# Substitutions in a minibinder against a *Dermatophilus congolensis* polyketide cyclase / dehydrase and lipid transport protein

Target sequence: MPVTTFTETMRGQGFDLCHLRVRLDHPENHDQGFTGTIESGKATGPGFSGPVTGGDVTILAREDNTRVMRYRLDIADPNGPVELHGVKTLRATRRLLPNPLRVWKSTTTITLEATRNGTRISTGTARVHVSDLLPQLCSLHGAVPRFILGFLTRVIR

Starting binder: NDDYYEYLKMKIVFPAASKIITKKIEEEIEEEKKKGGSKKNKKKEEKEVELVLELFKYLNKYFLA

Here is the predicted structure of the unmutated complex.
Amino acid sequence: MPVTTFTETMRGQGFDLCHLRVRLDHPENHDQGFTGTIESGKATGPGFSGPVTGGDVTILAREDNTRVMRYRLDIADPNGPVELHGVKTLRATRRLLPNPLRVWKSTTTITLEATRNGTRISTGTARVHVSDLLPQLCSLHGAVPRFILGFLTRVIR
Amino acid sequence: NDDYYEYLKMKIVFPAASKIITKKIEEEIEEEKKKGGSKKNKKKEEKEVELVLELFKYLNKYFLA
């Protein structure tokens, strides 16, 4: 089974998700997304700061008329464990080729909610910035052509 | 205006991103040649690479035009 890995950094509104190590298995059909784990990283935000000890991720799974990316991070904070949930949403278009600006903004913007003991401690948005994207691409490893094709075809449809 | 700044970032970033991805693809092709995988799997991977490179050529034209 092909595996793709990369690191990802997202920052904004007091959140700093730094060097998230992502490990993805490839989907079996077009409706499925890439699925995998968050193996390490550092996450800081309003009300928490600590290493990422684990997590789950789904990339570009079909959900109705959208493609969704879902992140769940486990963070070891000194005041108790924090769970961070993130969502990126890309709505389908009727056009053959989607607007590149919409695609960029949708795939680089994440909406975040942090909880501790079932209680929400903060929310906000973060983004993949240019200075973070290029190192992310340089870190890509494993079945790269297949990953890029699978990613782009799901962005389109 | 916020959309305008994002558009400018895209025009600068996309060519660099395309080059990086193309380089990673070429490195994977060279690595697979050294391993000597099965003939059937090798042809399948070459097809996938070809499609990705053609798609990037279209995206570069669309984005930079």
């Amino acid at each position: 089974m092909p595996v793709t890995t990369f690191t990802e950094t997202m920052r904004g509104q007091g959140f700093d998700l730094c060097h998230l190590r992502v490990r993805l298995d490839h989907p079996e059909n077009h409706d499925q997304g890439f699925t995998g784990t968050i193996e390490s990283g550092k996450a800081t935000g309003p009300g928490f700061s600590g290493p990422v000890t684990g997590g789950d991720v789904t990339i570009l799974a079909r959900e109705d008329n959208t493609r969704v990316m879902r992140y769940r991070l486990d963070i070891a904070d000194p005041n108790g464990p924090v769970e961070l949930h993130g969502v990126k949403t890309l709505r389908a278009t009727r056009r053959l080729l989607p607007n590149p600006l919409r695609v960029w903004k949708s795939t680089t913007t994440i909406t975040l909610e942090a909880t501790r003991n079932g209680t929400r401690i903060s929310t906000g948005t973060a983004r993949v910035h240019v200075s973070d994207l290029l190192p992310q691409l340089c870190s890509l490893h494993g079945a790269v052509p297949r990953f890029i094709l699978g990613f782009l075809t799901r962005v389109i449809r | 205006n916020d959309d305008y700044y994002e558009y400018l970032k895209m025009k600068i970033v996309f060519p660099a991103a395309s080059k990086i991805i193309t380089k990673k693809i070429e490195e994977e092709i060279e690595e697979e040649k050294k391993k000597g995988g099965s003939k059937k799997n090798k042809k399948k991977e070459e097809k996938e690479v070809e499609l990705v490179l053609e798609l990037f050529k279209y995206l570069n034209k669309y984005f930079l035009a």

All structures and binding effects here are computed estimates that only experiments could confirm.

## Around the target's Pro145

Trial 1 introduces Met10→Tyr/Glu28→Val/Phe56→Tyr/Tyr62→Val into the binder. On the target, Met10 touches Pro100 and Trp104, Glu28 hydrogen-bonds to the backbone of Ala143 and Val144, Phe56 meets Ile148, and Tyr62 meets Pro100. In silico, this looks like a downgrade, and the starting binder remains the working design. The variant has no reliable placement. Valine cannot form glutamate's side-chain hydrogen bonds, but any of the substitutions could be responsible.

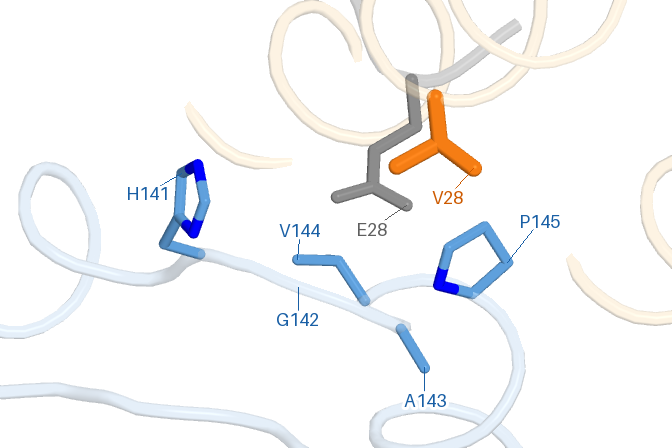
Glu28→Val near target His141 to Pro145, with the old side chain gray, the new one orange and target residues blue. Only one of the repeated predictions is pictured each time, with dashes for its possible hydrogen bonds; only those that persist from model to model count as bonds in the text.

Trial 2 makes Tyr7→Leu/Met10→Phe/Ala17→Tyr/Val52→Thr. Tyr7 grazes the target's Leu101, Ala17 grazes Leu134 and Leu137, Met10 touches Pro100 and Trp104, and Val52 sits against Pro145, Ile148 and Leu149. The predicted hold on the target is weaker, and the binding geometry is uncertain. Threonine may bring a hydroxyl into a nonpolar patch, while tyrosine may overfill alanine's space.

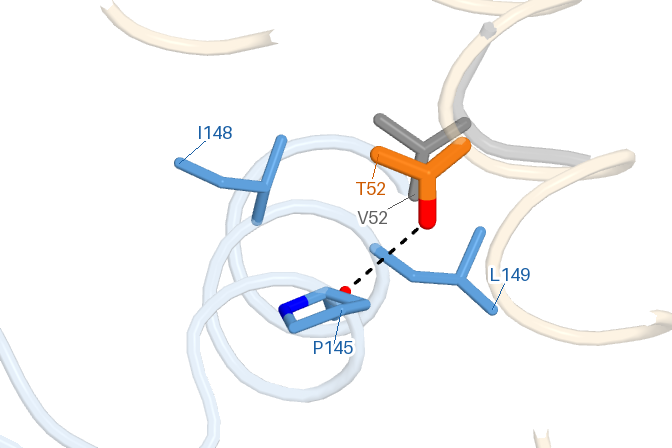
Val52→Thr beside target Pro145, Ile148 and Leu149.

Trial 3, Glu28→Leu/Leu51→Gly, replaces the hydrogen-bonding glutamate and a helix 2 leucine touching the target's Leu149. The variant is predicted to underperform the working design. No dependable complex emerges, perhaps because glycine both removes a hydrophobic contact and loosens the helix.

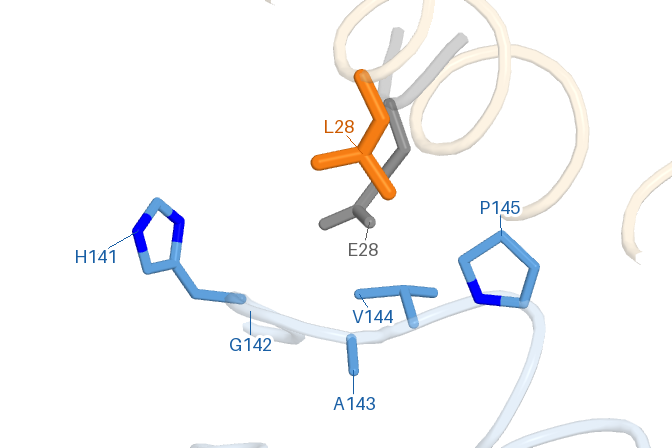
Glu28→Leu near target His141 to Pro145.

Trial 4, Ile25→Met, changes a helix 1 residue resting on the target's Pro145. The variant is expected to bind more strongly and becomes the working design. Met25 reaches Val144 as well as Pro145, suggesting that a longer, flexible side chain fits this surface better. The binder's Lys24, Glu45 and Glu48 also gain contacts, while Asp3 loses its contact with target Leu101.

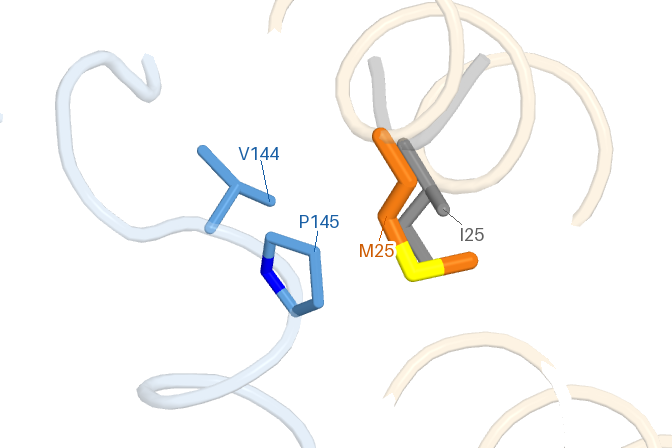
Ile25→Met beside target Val144 and Pro145.

Trial 5 combines Glu6→Thr/Met10→Ile/Lys24→Trp/Tyr58→Ile. Glu6 forms a salt bridge with the target's Arg127, Met10 touches Trp104 and Leu133, Lys24 hydrogen-bonds to the backbone of Cys138 and Leu140, and Tyr58 meets Leu97. These substitutions leave a much weaker predicted binder with no settled position. Losing the lysine amine, which suits exposed backbone carbonyls, is one plausible cause.

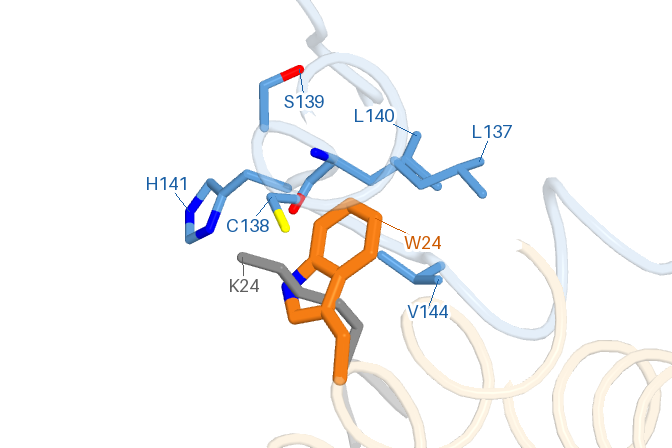
Lys24→Trp near target Cys138, Leu140 and Val144, with the variant overlaid on the earlier design's pose.

Trial 6, Glu45→Ala, shortens a helix 2 residue touching the target's Pro145. Computationally it looks like an upgrade, and it is carried forward. Ala45 only brushes the proline, but the binder's Glu48 gains a salt bridge to target Arg146, while Lys24 and Glu28 lose some contacts. Alanine may help by stabilizing the helix and removing a charge beside a nonpolar ring.

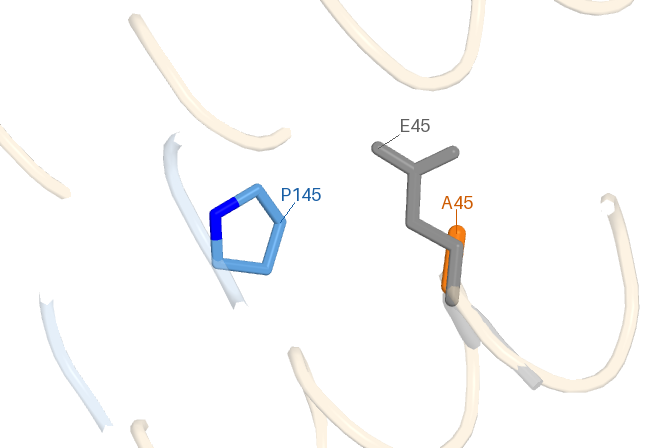
Glu45→Ala beside target Pro145.

Trial 7 makes Glu28→Ala/Glu48→Pro/Val52→Tyr/Phe63→Tyr. Glu28 bonds to the target's backbone, Glu48 pairs with Arg146, Val52 meets Ile148 and Leu149, and Phe63 meets Pro100. The modelled hold is far weaker, with no credible docked arrangement. Proline cannot form the salt bridge and probably distorts helix 2, and Tyr52 may be too bulky.

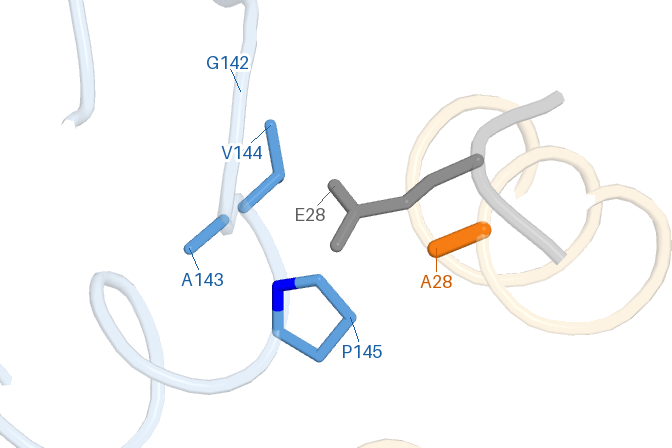
Glu28→Ala near target Gly142 to Pro145.

## The target's face from Pro100 to Cys138

Trial 8, Val13→Leu/Phe63→Ser, alters residues touching the target's Val130 and Pro100, respectively. The variant is predicted to fall short of the working design. Both new residues keep the same partners, so the contacts alone do not explain this, although serine offers proline much less nonpolar surface.

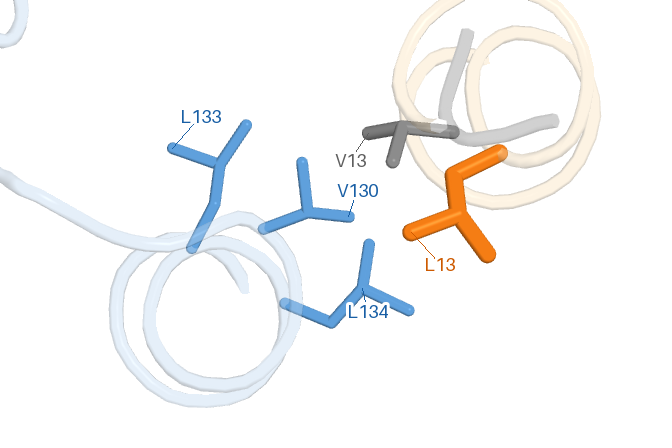
Val13→Leu near target Val130, Leu133 and Leu134.

Trial 9 is Glu6→Gln/Ile20→Leu. Here Glu6 touches the target's Trp104 and Lys105, hydrogen-bonding to the former and pairing with Arg127, while Ile20 lies across Leu134, Leu137 and Cys138. The variant is expected to bind less strongly. Gln6 merely skims Trp104 and Leu20 loses Leu137, so both sites apparently give up contacts without replacing them.

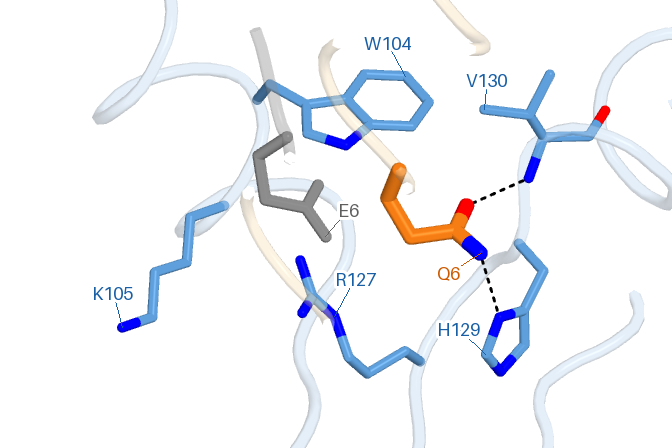
Glu6→Gln near target Trp104, Lys105 and Arg127.

Trial 10, Asn41→Tyr/Phe63→Trp, changes one residue with no consistent target contact and another resting on Pro100. The pair yields a stronger predicted binder, now the working design. Tyr41 makes no lasting contact either, while Trp63 stays on Pro100, and the binder's Glu28 shifts toward target Gly142. The broader indole may cover the proline better, though an indirect effect of Tyr41 cannot be excluded.

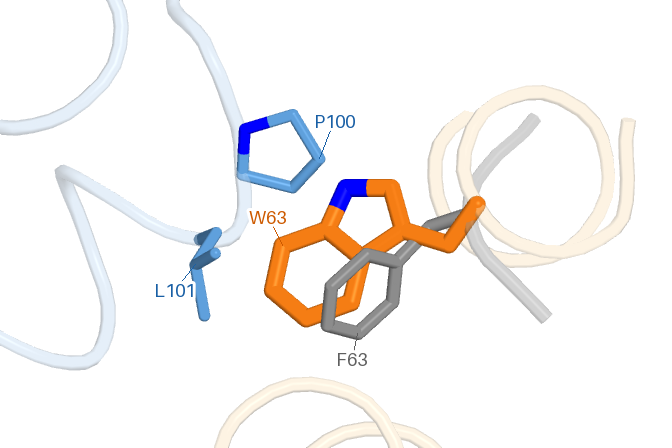
Phe63→Trp near target Pro100 and Leu101.

Trial 11 introduces Glu6→Leu/Ala16→Lys/Glu28→Tyr/Tyr62→Glu. Glu6 touches the target's Leu101 and Lys105 and makes polar bonds with Trp104 and Arg127. Ala16 meets Leu134, Glu28 meets Gly142 and Pro145, and Tyr62 meets Pro100. The calculation indicates an upgrade, and all four are kept. Leu6 lies against Leu101, Trp104 and Lys105, Tyr28 spans Gly142, Ala143 and Pro145, Lys16 retains Leu134, and Glu62 touches Leu97. Nonpolar coverage seems able to replace the glutamates' polar bonds, with a flat ring perhaps suiting position 28 better than the aliphatic residues tried earlier.

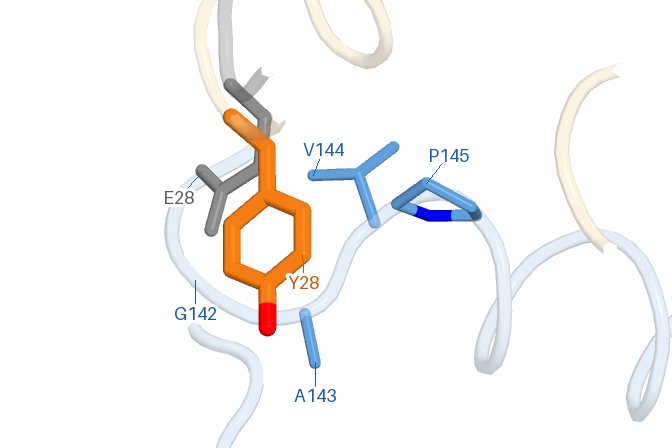
Glu28→Tyr near target Gly142 to Pro145.

## The target's Leu140 loop and the surface from Leu97 to Leu152

Trial 12 makes Lys24→Ile/Met25→Val/Tyr41→Leu/Leu51→Tyr. Lys24 hydrogen-bonds to the target's Cys138 backbone, Met25 covers Val144 and Pro145, Tyr41 grazes Arg146, and Leu51 meets Leu149. The computed hold is much weaker, and the binder cannot be placed reliably. Short, branched residues at 24 and 25 probably sacrifice both the hydrogen bond and methionine's reach.

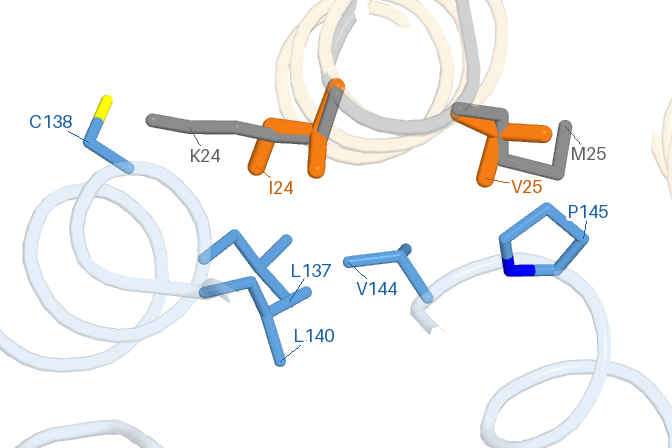
Lys24→Ile/Met25→Val near target Cys138, Leu140, Val144 and Pro145, with the variant overlaid on the earlier design's pose.

Trial 13 combines Met10→Leu/Lys42→Val/Phe56→Leu/Tyr58→Trp. Met10 touches the target's Pro100, Leu101 and Trp104, Lys42 has no regular partner, Phe56 meets Ile148 and Leu152, and Tyr58 meets Leu97. The variant is predicted to outbind the working design and replaces it. Leu10 keeps only Trp104, Leu56 only Leu152, and Trp58 stays on Leu97, while Val42 remains without a partner. The binder's Val13 gains target Leu134. With fewer partners at the altered sites, the contacts offer no clear explanation.

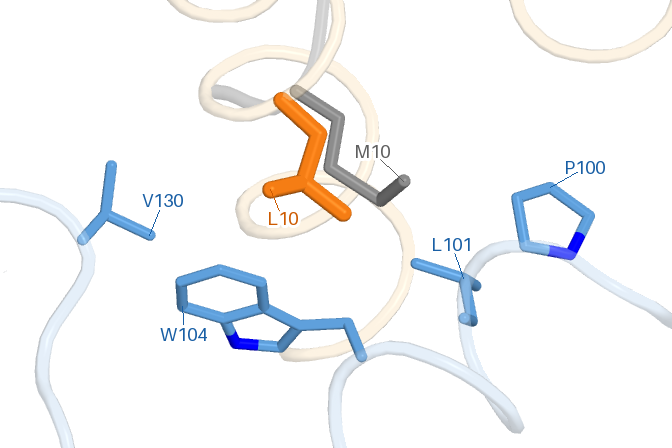
Met10→Leu near target Pro100, Leu101, Trp104 and Val130.

Trial 14, Leu51→Phe, enlarges a residue touching the target's Leu149. The variant is expected to bind about as strongly, and Leu51 is retained. Phenylalanine meets the same single partner, so its extra bulk seems to add nothing.

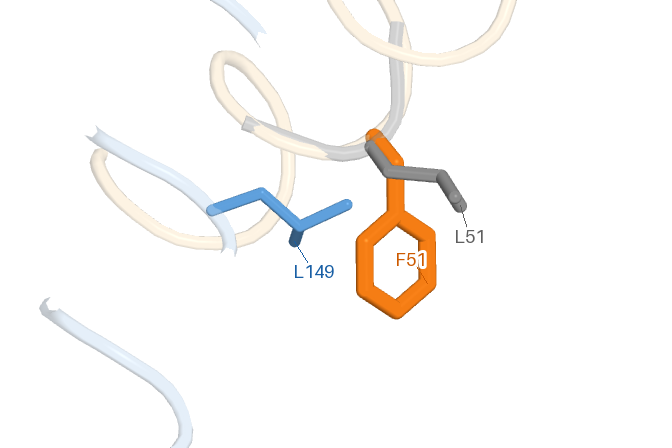
Leu51→Phe beside target Leu149.

Trial 15 is Leu10→Tyr/Ile21→Val/Lys24→Phe/Lys44→Arg. Leu10 touches the target's Trp104, Ile21 bridges Leu137 and Ile148, Lys24 bonds to the Cys138 and Leu140 backbone, and Lys44 lies near the similarly charged Arg146. The result is a much weaker predicted binder. Tyr10 trades Trp104 for Pro100 and Leu101, Val21 loses Leu137, Phe24 loses the hydrogen bonds, and Arg44 keeps the unfavorable charge. The binder's Asp3 also loses its salt bridge to target Lys105. These losses probably add up.

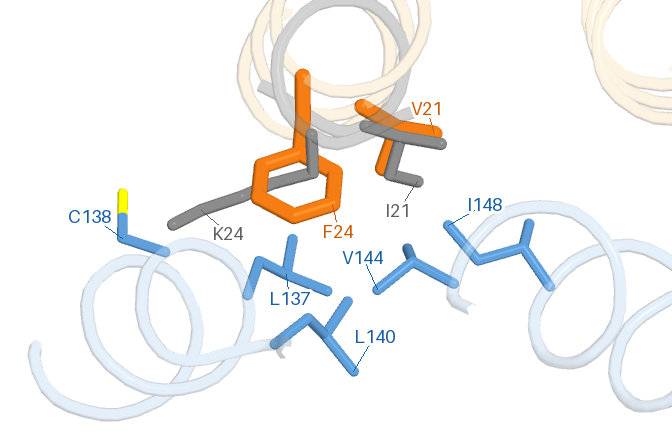
Lys24→Phe/Ile21→Val near target Leu137, Cys138, Leu140, Val144 and Ile148.

Trial 16 makes Val13→Ala/Ile20→Gly/Tyr28→Lys/Ala45→Pro. Val13 touches the target's Val130 and Leu134, Ile20 covers Leu134, Leu137 and Cys138, Tyr28 spans Gly142, Ala143 and Pro145, and Ala45 brushes Pro145. In silico this is a large downgrade, with no well-defined complex. The substitutions strip hydrophobic surface, and glycine and proline may destabilize both helices.

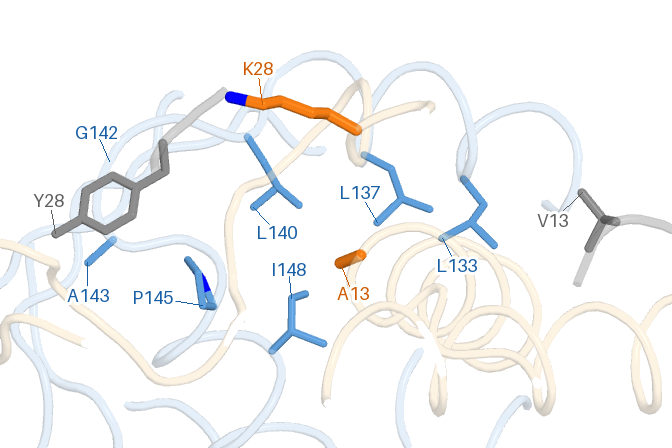
Tyr28→Lys/Val13→Ala near target Leu133, Leu137, Gly142, Ala143 and Pro145, with the variant overlaid on the earlier design's pose.

Trial 17 introduces Ile21→Lys/Ala45→Val/Leu59→Phe/Trp63→Asn. Ile21 bridges the target's Leu137 and Ile148, Ala45 skims Pro145, and Leu59 meets Leu97 and Leu152. Trp63 touches Leu97, Pro100 and Val103 and hydrogen-bonds to the Pro98 backbone. The predicted hold is far weaker and the pose unresolved. Burying a lysine among nonpolar residues and losing the indole are both likely costs.

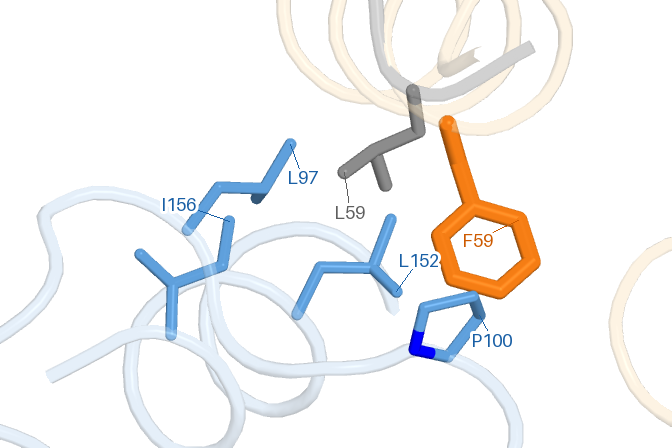
Leu59→Phe near target Leu97, Pro100, Leu152 and Ile156, with the variant overlaid on the earlier design's pose.

## What the predictions favor

The best design is that of trial 13, which carries the substitutions of trials 4, 6, 10, 11 and 13. It is predicted to bind far better than the starting binder, with a confidently modelled interface.

Final binder: NDDYYLYLKLKIVFPKASKIITKKMEEYIEEEKKKGGSKKYVKKAEKEVELVLELLKWLNKEWLA

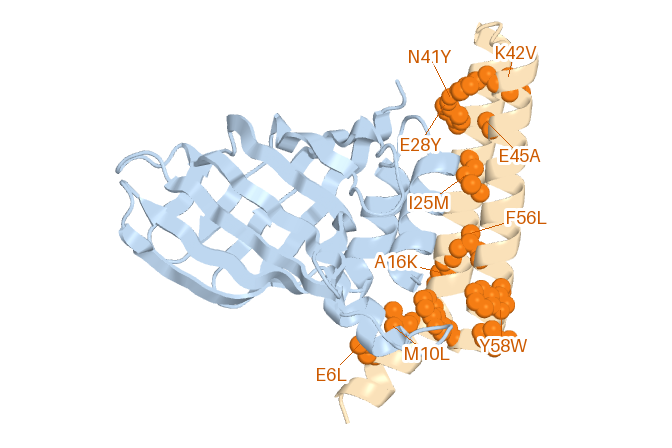
The final complex, with the target pale blue, the binder pale orange and side chains that differ from the start shown as orange spheres.

The predictions favor a largely hydrophobic two-helix face with a few polar anchors. Only Met25 and Ala45 are isolated as improvements, so most preferences are inferred from combinations.

On helix 1, leucines at 6 and 10 suit the target's Trp104, and Val13, Ile20 and Ile21 cover the stretch from Val130 to Leu137. Flexible Met25 and aromatic Tyr28 fit around the target's Pro145. Lys24 supplies hydrogen bonds to the Cys138 and Leu140 backbone, and every variant replacing it fares far worse.

On helix 2, the models favor a small alanine at 45, aliphatic residues at 52, 55, 56 and 59 against the target's Ile148, Leu149 and Leu152, and tryptophans at 58 and 63 toward Leu97 and Pro100. Position 51 accepts leucine or phenylalanine. The binder's Asp3 and Glu48 pair with the target's Lys105 and Arg146.

The predictions argue against glycine or proline within the helices, aromatic rings at 10, and charged, polar or undersized residues at the central hydrophobic positions 20, 21 and 52.